Shaping an antibody Fv against a DUF4160 protein

The target was a DUF4160 domain-containing protein from Pseudomonadota, and the binder was an antibody Fv.

Target sequence: MLPFRLTVLRVVGLRFHFYSDEGTEPAHIHVDAGDAECKFWLSPVALARNRGMSAVDIRKIERLVYEYQVFLLEKYDDFQRQ

Starting design: VH: QVQLVQSGAEVKKPGSSVKVSCKASGGFGLASAISWVRQAPGQGLEWMGWIIPFLGSTNYAQKFQGRVIITADESSNTAYMELNSLKSEDTAVYYCAKNLLLRSIGPDGSLIEALAIWGQGTMVTVSS VL: DIVLTQTPLSLPVSLGDQASISCRSSQSVLDSDGFNDFHWYLQKPGQSPKLLIYKVSNRFSGVPDRFSGSGSGTDFTLKISRVEAEDLGVYFCSQLSENDTTTFGAGTKLELK

Co-folded model of the target and the binder:
């Protein structure tokens, strides 16, 4: 089965999502911002990958991930139970 | 209390430009977009575009593409809308508006993207 | 662009009446990720618009429970169970597309008979 994207939080300009083929990784979240993207671990919140975002933008996105960490973890756990 | 305060009314000649300011008391907030919406006298609401200040990215309605420039200055918490090549049809009240960032997520997993906070409006009159 | 068509454009009422405003979109508002960014605004005479209902059915802070929103896909409805004088004005539906562009309906003027 081909991997698919599941968007779990939509904000104007940003999309927070999982991929179906990453269920064996630690809890995480992908964030798309136009052509740029990054990935954060959720336990604890830490940058995993950055493609095209500035250090300032990464700090701002990290604050959002931290603010919504509990929600994102719940969605990750729900996704894994499927 | 978050407020959007806009610059004062303007009277312009056809062919000129106008730049309206919108100051966000308490700042823009994270993941915030500032939209510009206009309303001609006796008419409905017309979305012009938005800016996401922390990214600097913009999106414009097709009708205004090429005539509108939306910018933001994070250091002053102020967004701007510049409309060029003014015509009499551009006579309108121009509003800025922003989404409201809440600690809780909306029922479908998104923040409140609706325009929750509106400025007081800026009347721009274009007359010869 | 998604076109929103409101009906009626004018809705005369007596105080205490129920009121119902329809908004129909030219294509589904539900985006490919399952989000439904459909909203209602009220503009009272001489004022800026104010958010009433976000995400189809959620009342914004301070909005009385006599306001309710419903709908799905292309058909949306705002209902006022008992119209009060403070409810008079122009109601606009709006949507945010998956490309992050907004459109508004033309408005419905709620006014006294």

All the structures and effects described here were computed rather than measured. Numbering runs sequentially along each chain. Binder residues carry the prefix VH or VL, and unprefixed residues belong to the target.

The starting design sat across the target's strands and an adjacent helical face. VL D31, D33, D37 and D100 formed salt bridges with the strand arginines R5, R10 and R15. VH A33, W50, I52 and E113 gathered around the loop residue V12, while VH L30, A31, F54 and L111 rested on the helical face, among K60, R63, L64 and Y68. Each mutation was made on the template, meaning the best design so far.

1. For L to T at VL position 96, predicted binding deteriorated relative to the template. The leucine had only grazed R10 and V12, yet with threonine no reliable pose emerged. Such light contacts did not explain the loss.

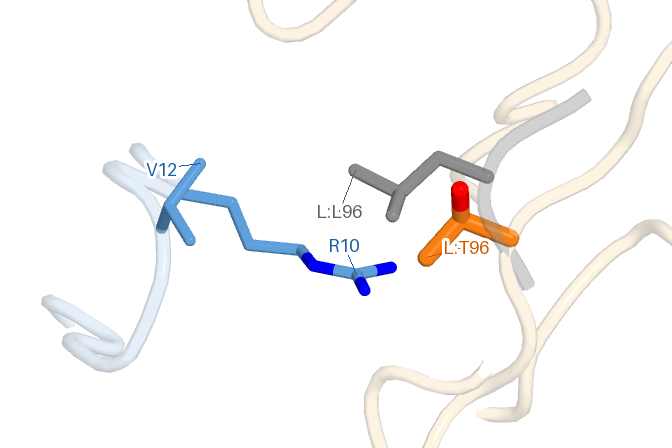
L to T at VL position 96 near R10 and V12, with the old side chain gray, the new one orange and target residues blue. Throughout, dashed lines are the polar contacts of just the one model drawn; the description keeps to bonds found in a majority of the models.

2. The design bearing D to E at VL position 100 was predicted to engage the target less tightly than the template. The aspartate had paired with R10 and R15 and lain against V12. Glutamate kept the charge but gave no dependable pose, suggesting that reach mattered too.

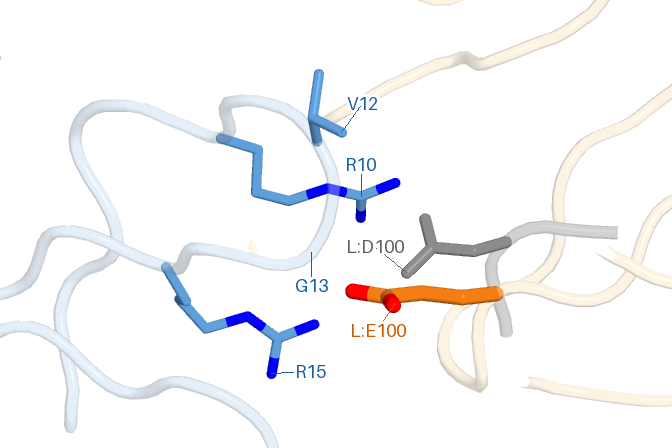
D to E at VL position 100, with R10, V12, G13 and R15.

3. Setting E to D at VH position 113 against the template, the predicted advantage went to the variant. Like glutamate, aspartate touched V11 and hydrogen-bonded to the backbone of V12, but it added a backbone-to-backbone bond with R10. VH W50 gained G13, and VH F54 and L55 gained L14, although VH A33 left V12 and VL D100 lost its bridge to R15. The shorter acid probably let CDR-H3 settle against the strand. This design became the template.

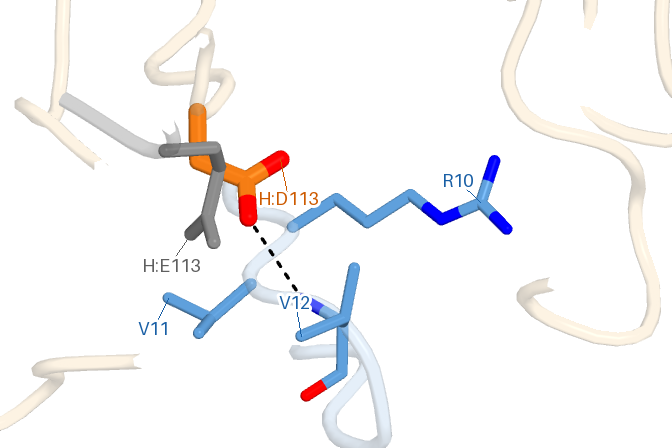
E to D at VH position 113, with R10, V11 and V12.

4. One would have expected L to I at VH position 30 to bind more weakly than the template. Leucine had covered R63 and L64, whereas isoleucine reached only L64, and VH L111 lost its contacts with V8 and F71. Branching nearer the backbone seemingly fitted this helix less well.

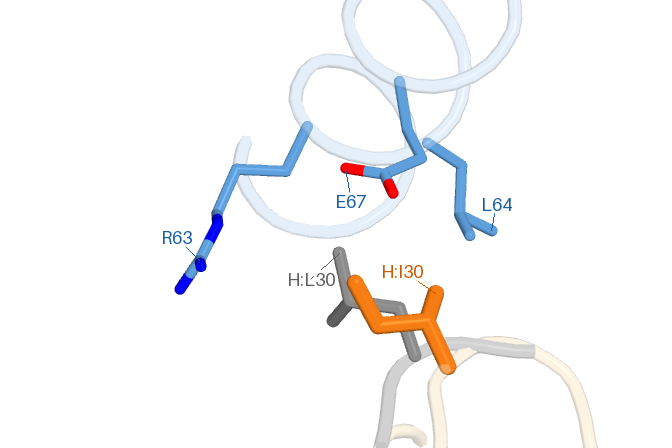
L to I at VH position 30, with R63, L64 and E67.

5. Put simply, S to D at VH position 110 left the modelled binder sticking about as before. Serine had touched V8, while aspartate found no lasting partner. The pose shifted, trading VH W50's contacts with V12 and G13 for others, including VH L30 on E67. The template was kept.

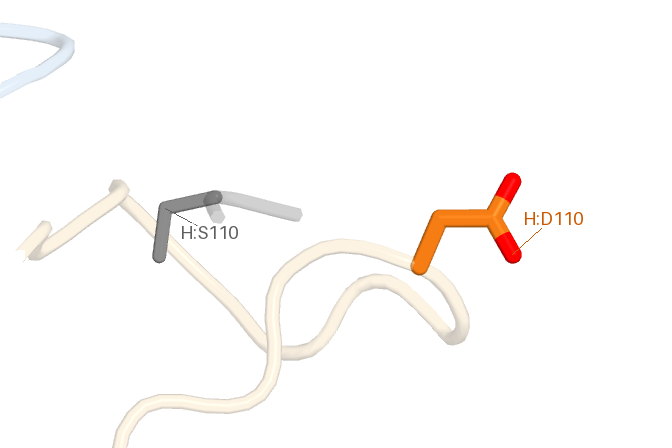
S to D at VH position 110, with the old binder laid onto the new pose and no target residue close enough to draw.

6. With D to Y at VL position 37, binding was expected to decrease relative to the template. A salt bridge to R10 became simple packing, and the bridge from VH R103 to E74 also disappeared. A neutral ring was apparently a poor substitute for an acid beside this arginine.

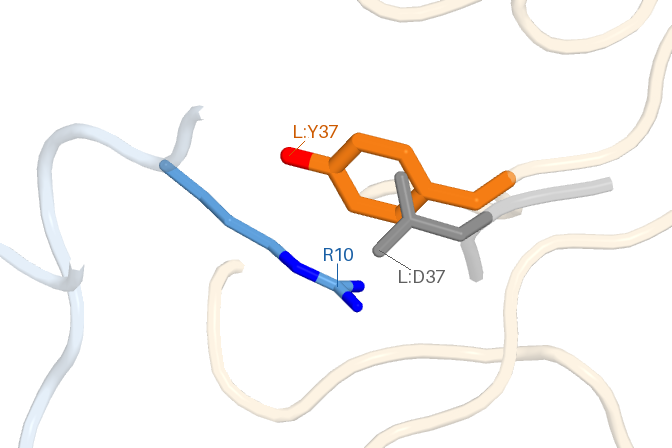
D to Y at VL position 37, with R10.

7. For S to A at VH position 110, predicted binding remained about unchanged. The contact with V8 was lost and the pose shifted again, with VH F54 leaving L14 and gaining R63. The serine thus appeared dispensable, but the template stayed.

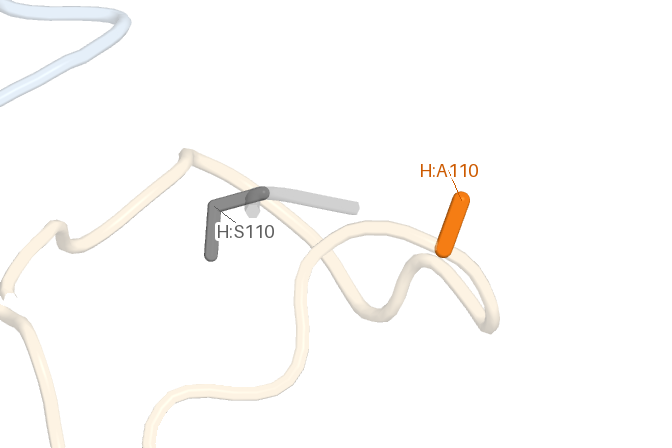
S to A at VH position 110, with the old binder laid onto the new pose and no target residue close enough to draw.

8. The design bearing L to Y at VL position 96 was predicted to engage the target far less tightly than the template. In this template the leucine lay firmly against R10 and V12. Tyrosine yielded no trustworthy pose, perhaps because its ring could not fit the same space.

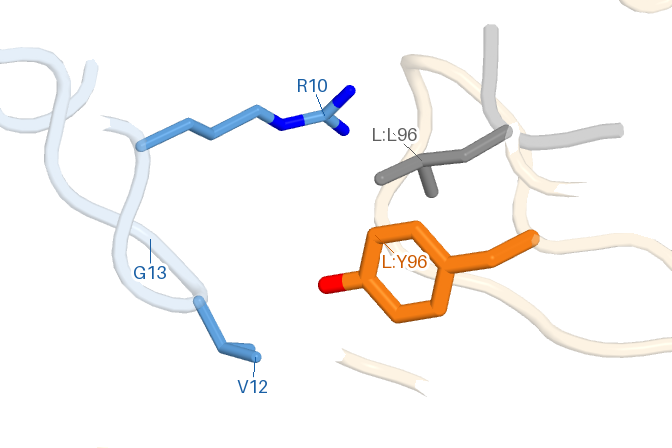
L to Y at VL position 96, with R10, V12 and G13.

9. Between L to S at VL position 96 and the template, the prediction favored the template by a wide margin. Leucine's packing on R10 and V12 again gave way to an uncertain pose. With smaller and larger replacements both faring poorly, the site seemed to need leucine's shape and nonpolar character.

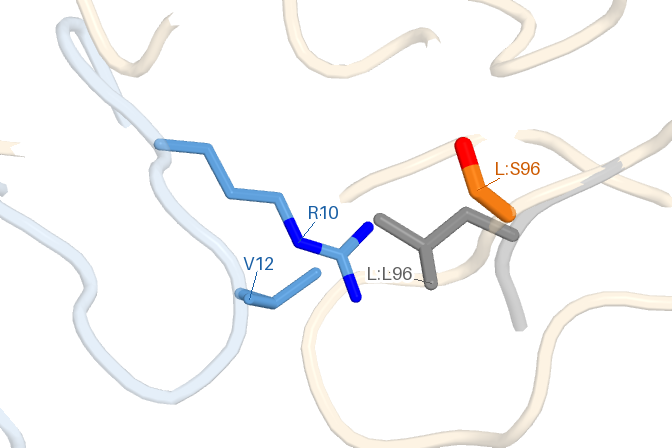
L to S at VL position 96, with the variant laid onto the earlier design's pose beside R10 and V12.

10. One would have expected D to R at VH position 113 to bind far more weakly than the template. Arginine touched R10 and V11, but lost the aspartate's hydrogen bonds to R10 and V12 and brought a positive charge close to R10. Repulsion and extra length were both plausible causes.

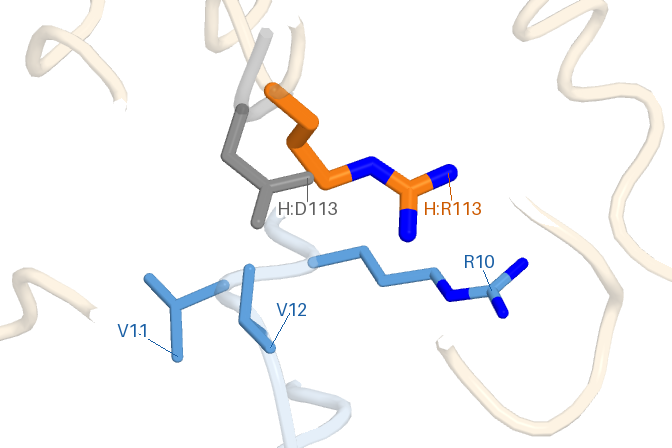
D to R at VH position 113, with R10, V11 and V12.

11. In short, F to L at VH position 54 made the modelled binder stick more tightly. Leucine kept the packing and backbone hydrogen bond with K60 but exchanged L14 for L64. VH I52 picked up L14, and VH L55 gained K60 and I61. Removing the ring probably let CDR-H2 fit the helix more closely. This design became the template.

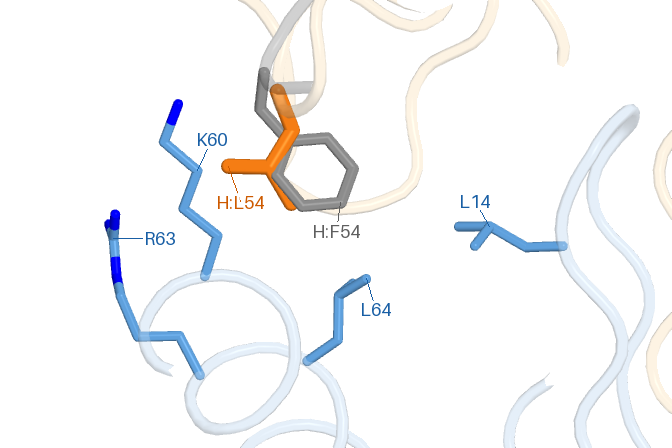
F to L at VH position 54, with L14, K60, R63 and L64.

12. Once A to S at VH position 31 was introduced, binding was expected to fall far below the template's. Alanine had rested on Y68; serine hydrogen-bonded to it and touched L64. However, VH L101 lost L9 and Y68, and VH I52 lost L14. The hydroxyl may have disrupted nonpolar packing worth more than its new bond.

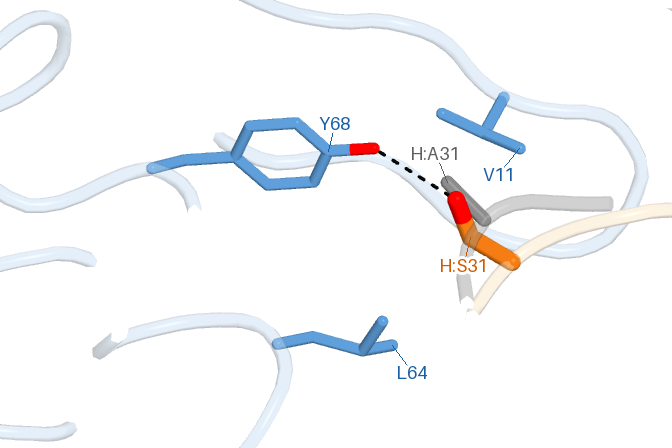
A to S at VH position 31, with V11, L64 and Y68.

13. For I to F at VH position 52, predicted binding worsened against the template. The ring retained L14 and exchanged G13 for V11, while VH L55 lost I61 and VH R103 lost its bridge to E74. The added bulk may have displaced other parts of the interface.

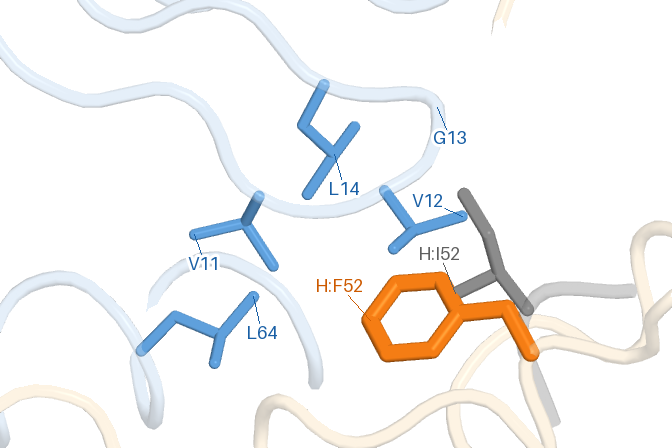
I to F at VH position 52, with V11, V12, G13 and L14.

14. The design bearing L to A at VH position 30 was predicted to hold the target less tightly than the template. Leucine had spanned R63, L64 and E67, which alanine merely brushed. As with isoleucine, poorer coverage of the helix was the likely cost.

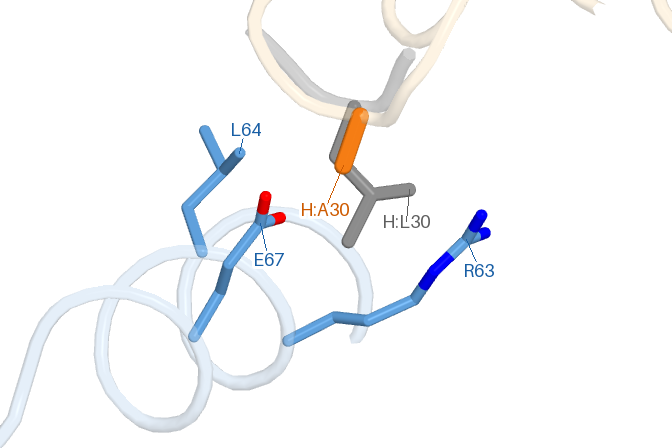
L to A at VH position 30, with R63, L64 and E67.

15. Comparing L to F at VL position 96 with the template, the template held a large predicted advantage. Unlike leucine on R10 and V12, phenylalanine made no persistent target contact, and VH L30 lost R63 and L64. Hydrophobicity alone was apparently not enough here.

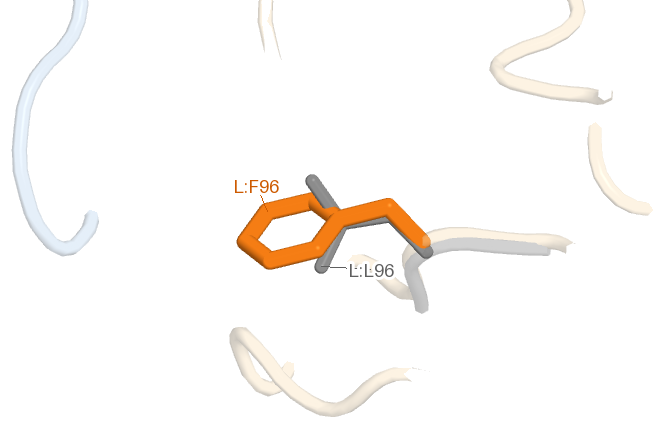
L to F at VL position 96, with the old binder laid onto the new pose and no target residue close enough to draw.

16. One would have expected W to Y at VH position 50 to bind more weakly than the template. Tryptophan had covered V12 and G13, but tyrosine reached only V12, and VH I52 lost L14. The broader ring probably cradled the target's loop better.

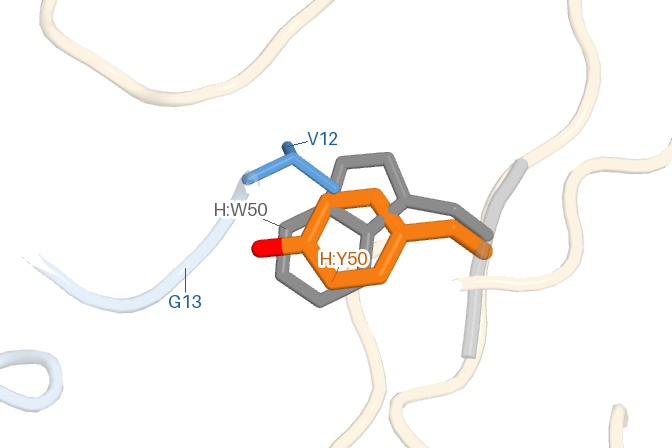
W to Y at VH position 50, with V12 and G13.

The best design overall was design 11, carrying E to D at VH position 113 and F to L at VH position 54. Its predicted binding was far better than that of the start, although confidence in the modelled interface was only moderate.

Final design: VH: QVQLVQSGAEVKKPGSSVKVSCKASGGFGLASAISWVRQAPGQGLEWMGWIIPLLGSTNYAQKFQGRVIITADESSNTAYMELNSLKSEDTAVYYCAKNLLLRSIGPDGSLIDALAIWGQGTMVTVSS VL: DIVLTQTPLSLPVSLGDQASISCRSSQSVLDSDGFNDFHWYLQKPGQSPKLLIYKVSNRFSGVPDRFSGSGSGTDFTLKISRVEAEDLGVYFCSQLSENDTTTFGAGTKLELK

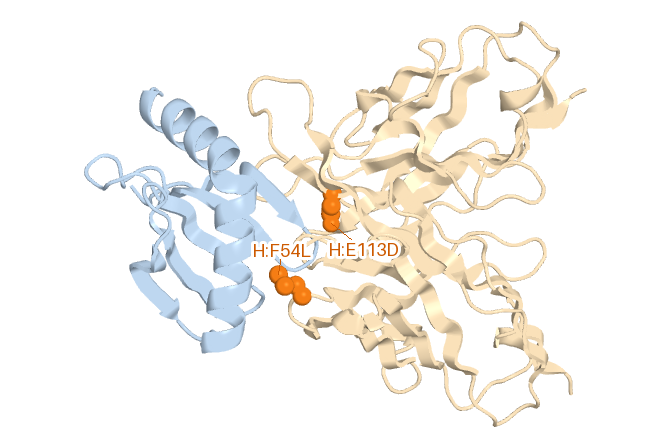
The whole final complex, with the target pale blue, the binder pale orange and side chains that differ from the start as orange spheres.

Around R10, the predictions favored short acids: aspartate at VL positions 37 and 100, forming salt bridges, and at VH position 113, bonding to the target's backbone. VL D31 and D33 paired with the strand arginines too, but went untested. Around the V12 and G13 loop, the predictions favored closely fitted nonpolar side chains, namely VL L96, VH W50 and VH I52. On the helical face, they favored leucine at VH positions 30 and 54 and a small, nonpolar VH A31 beside Y68, while VH position 110 tolerated both alanine and aspartate.

The predictions argued against a positive charge beside R10, longer acids at VL position 100 or VH position 113, and losing the acid at VL position 37. They also disfavored phenylalanine at VH positions 52 and 54, a hydroxyl at VH position 31, smaller side chains at VH positions 30 and 50, and every replacement tried for VL L96.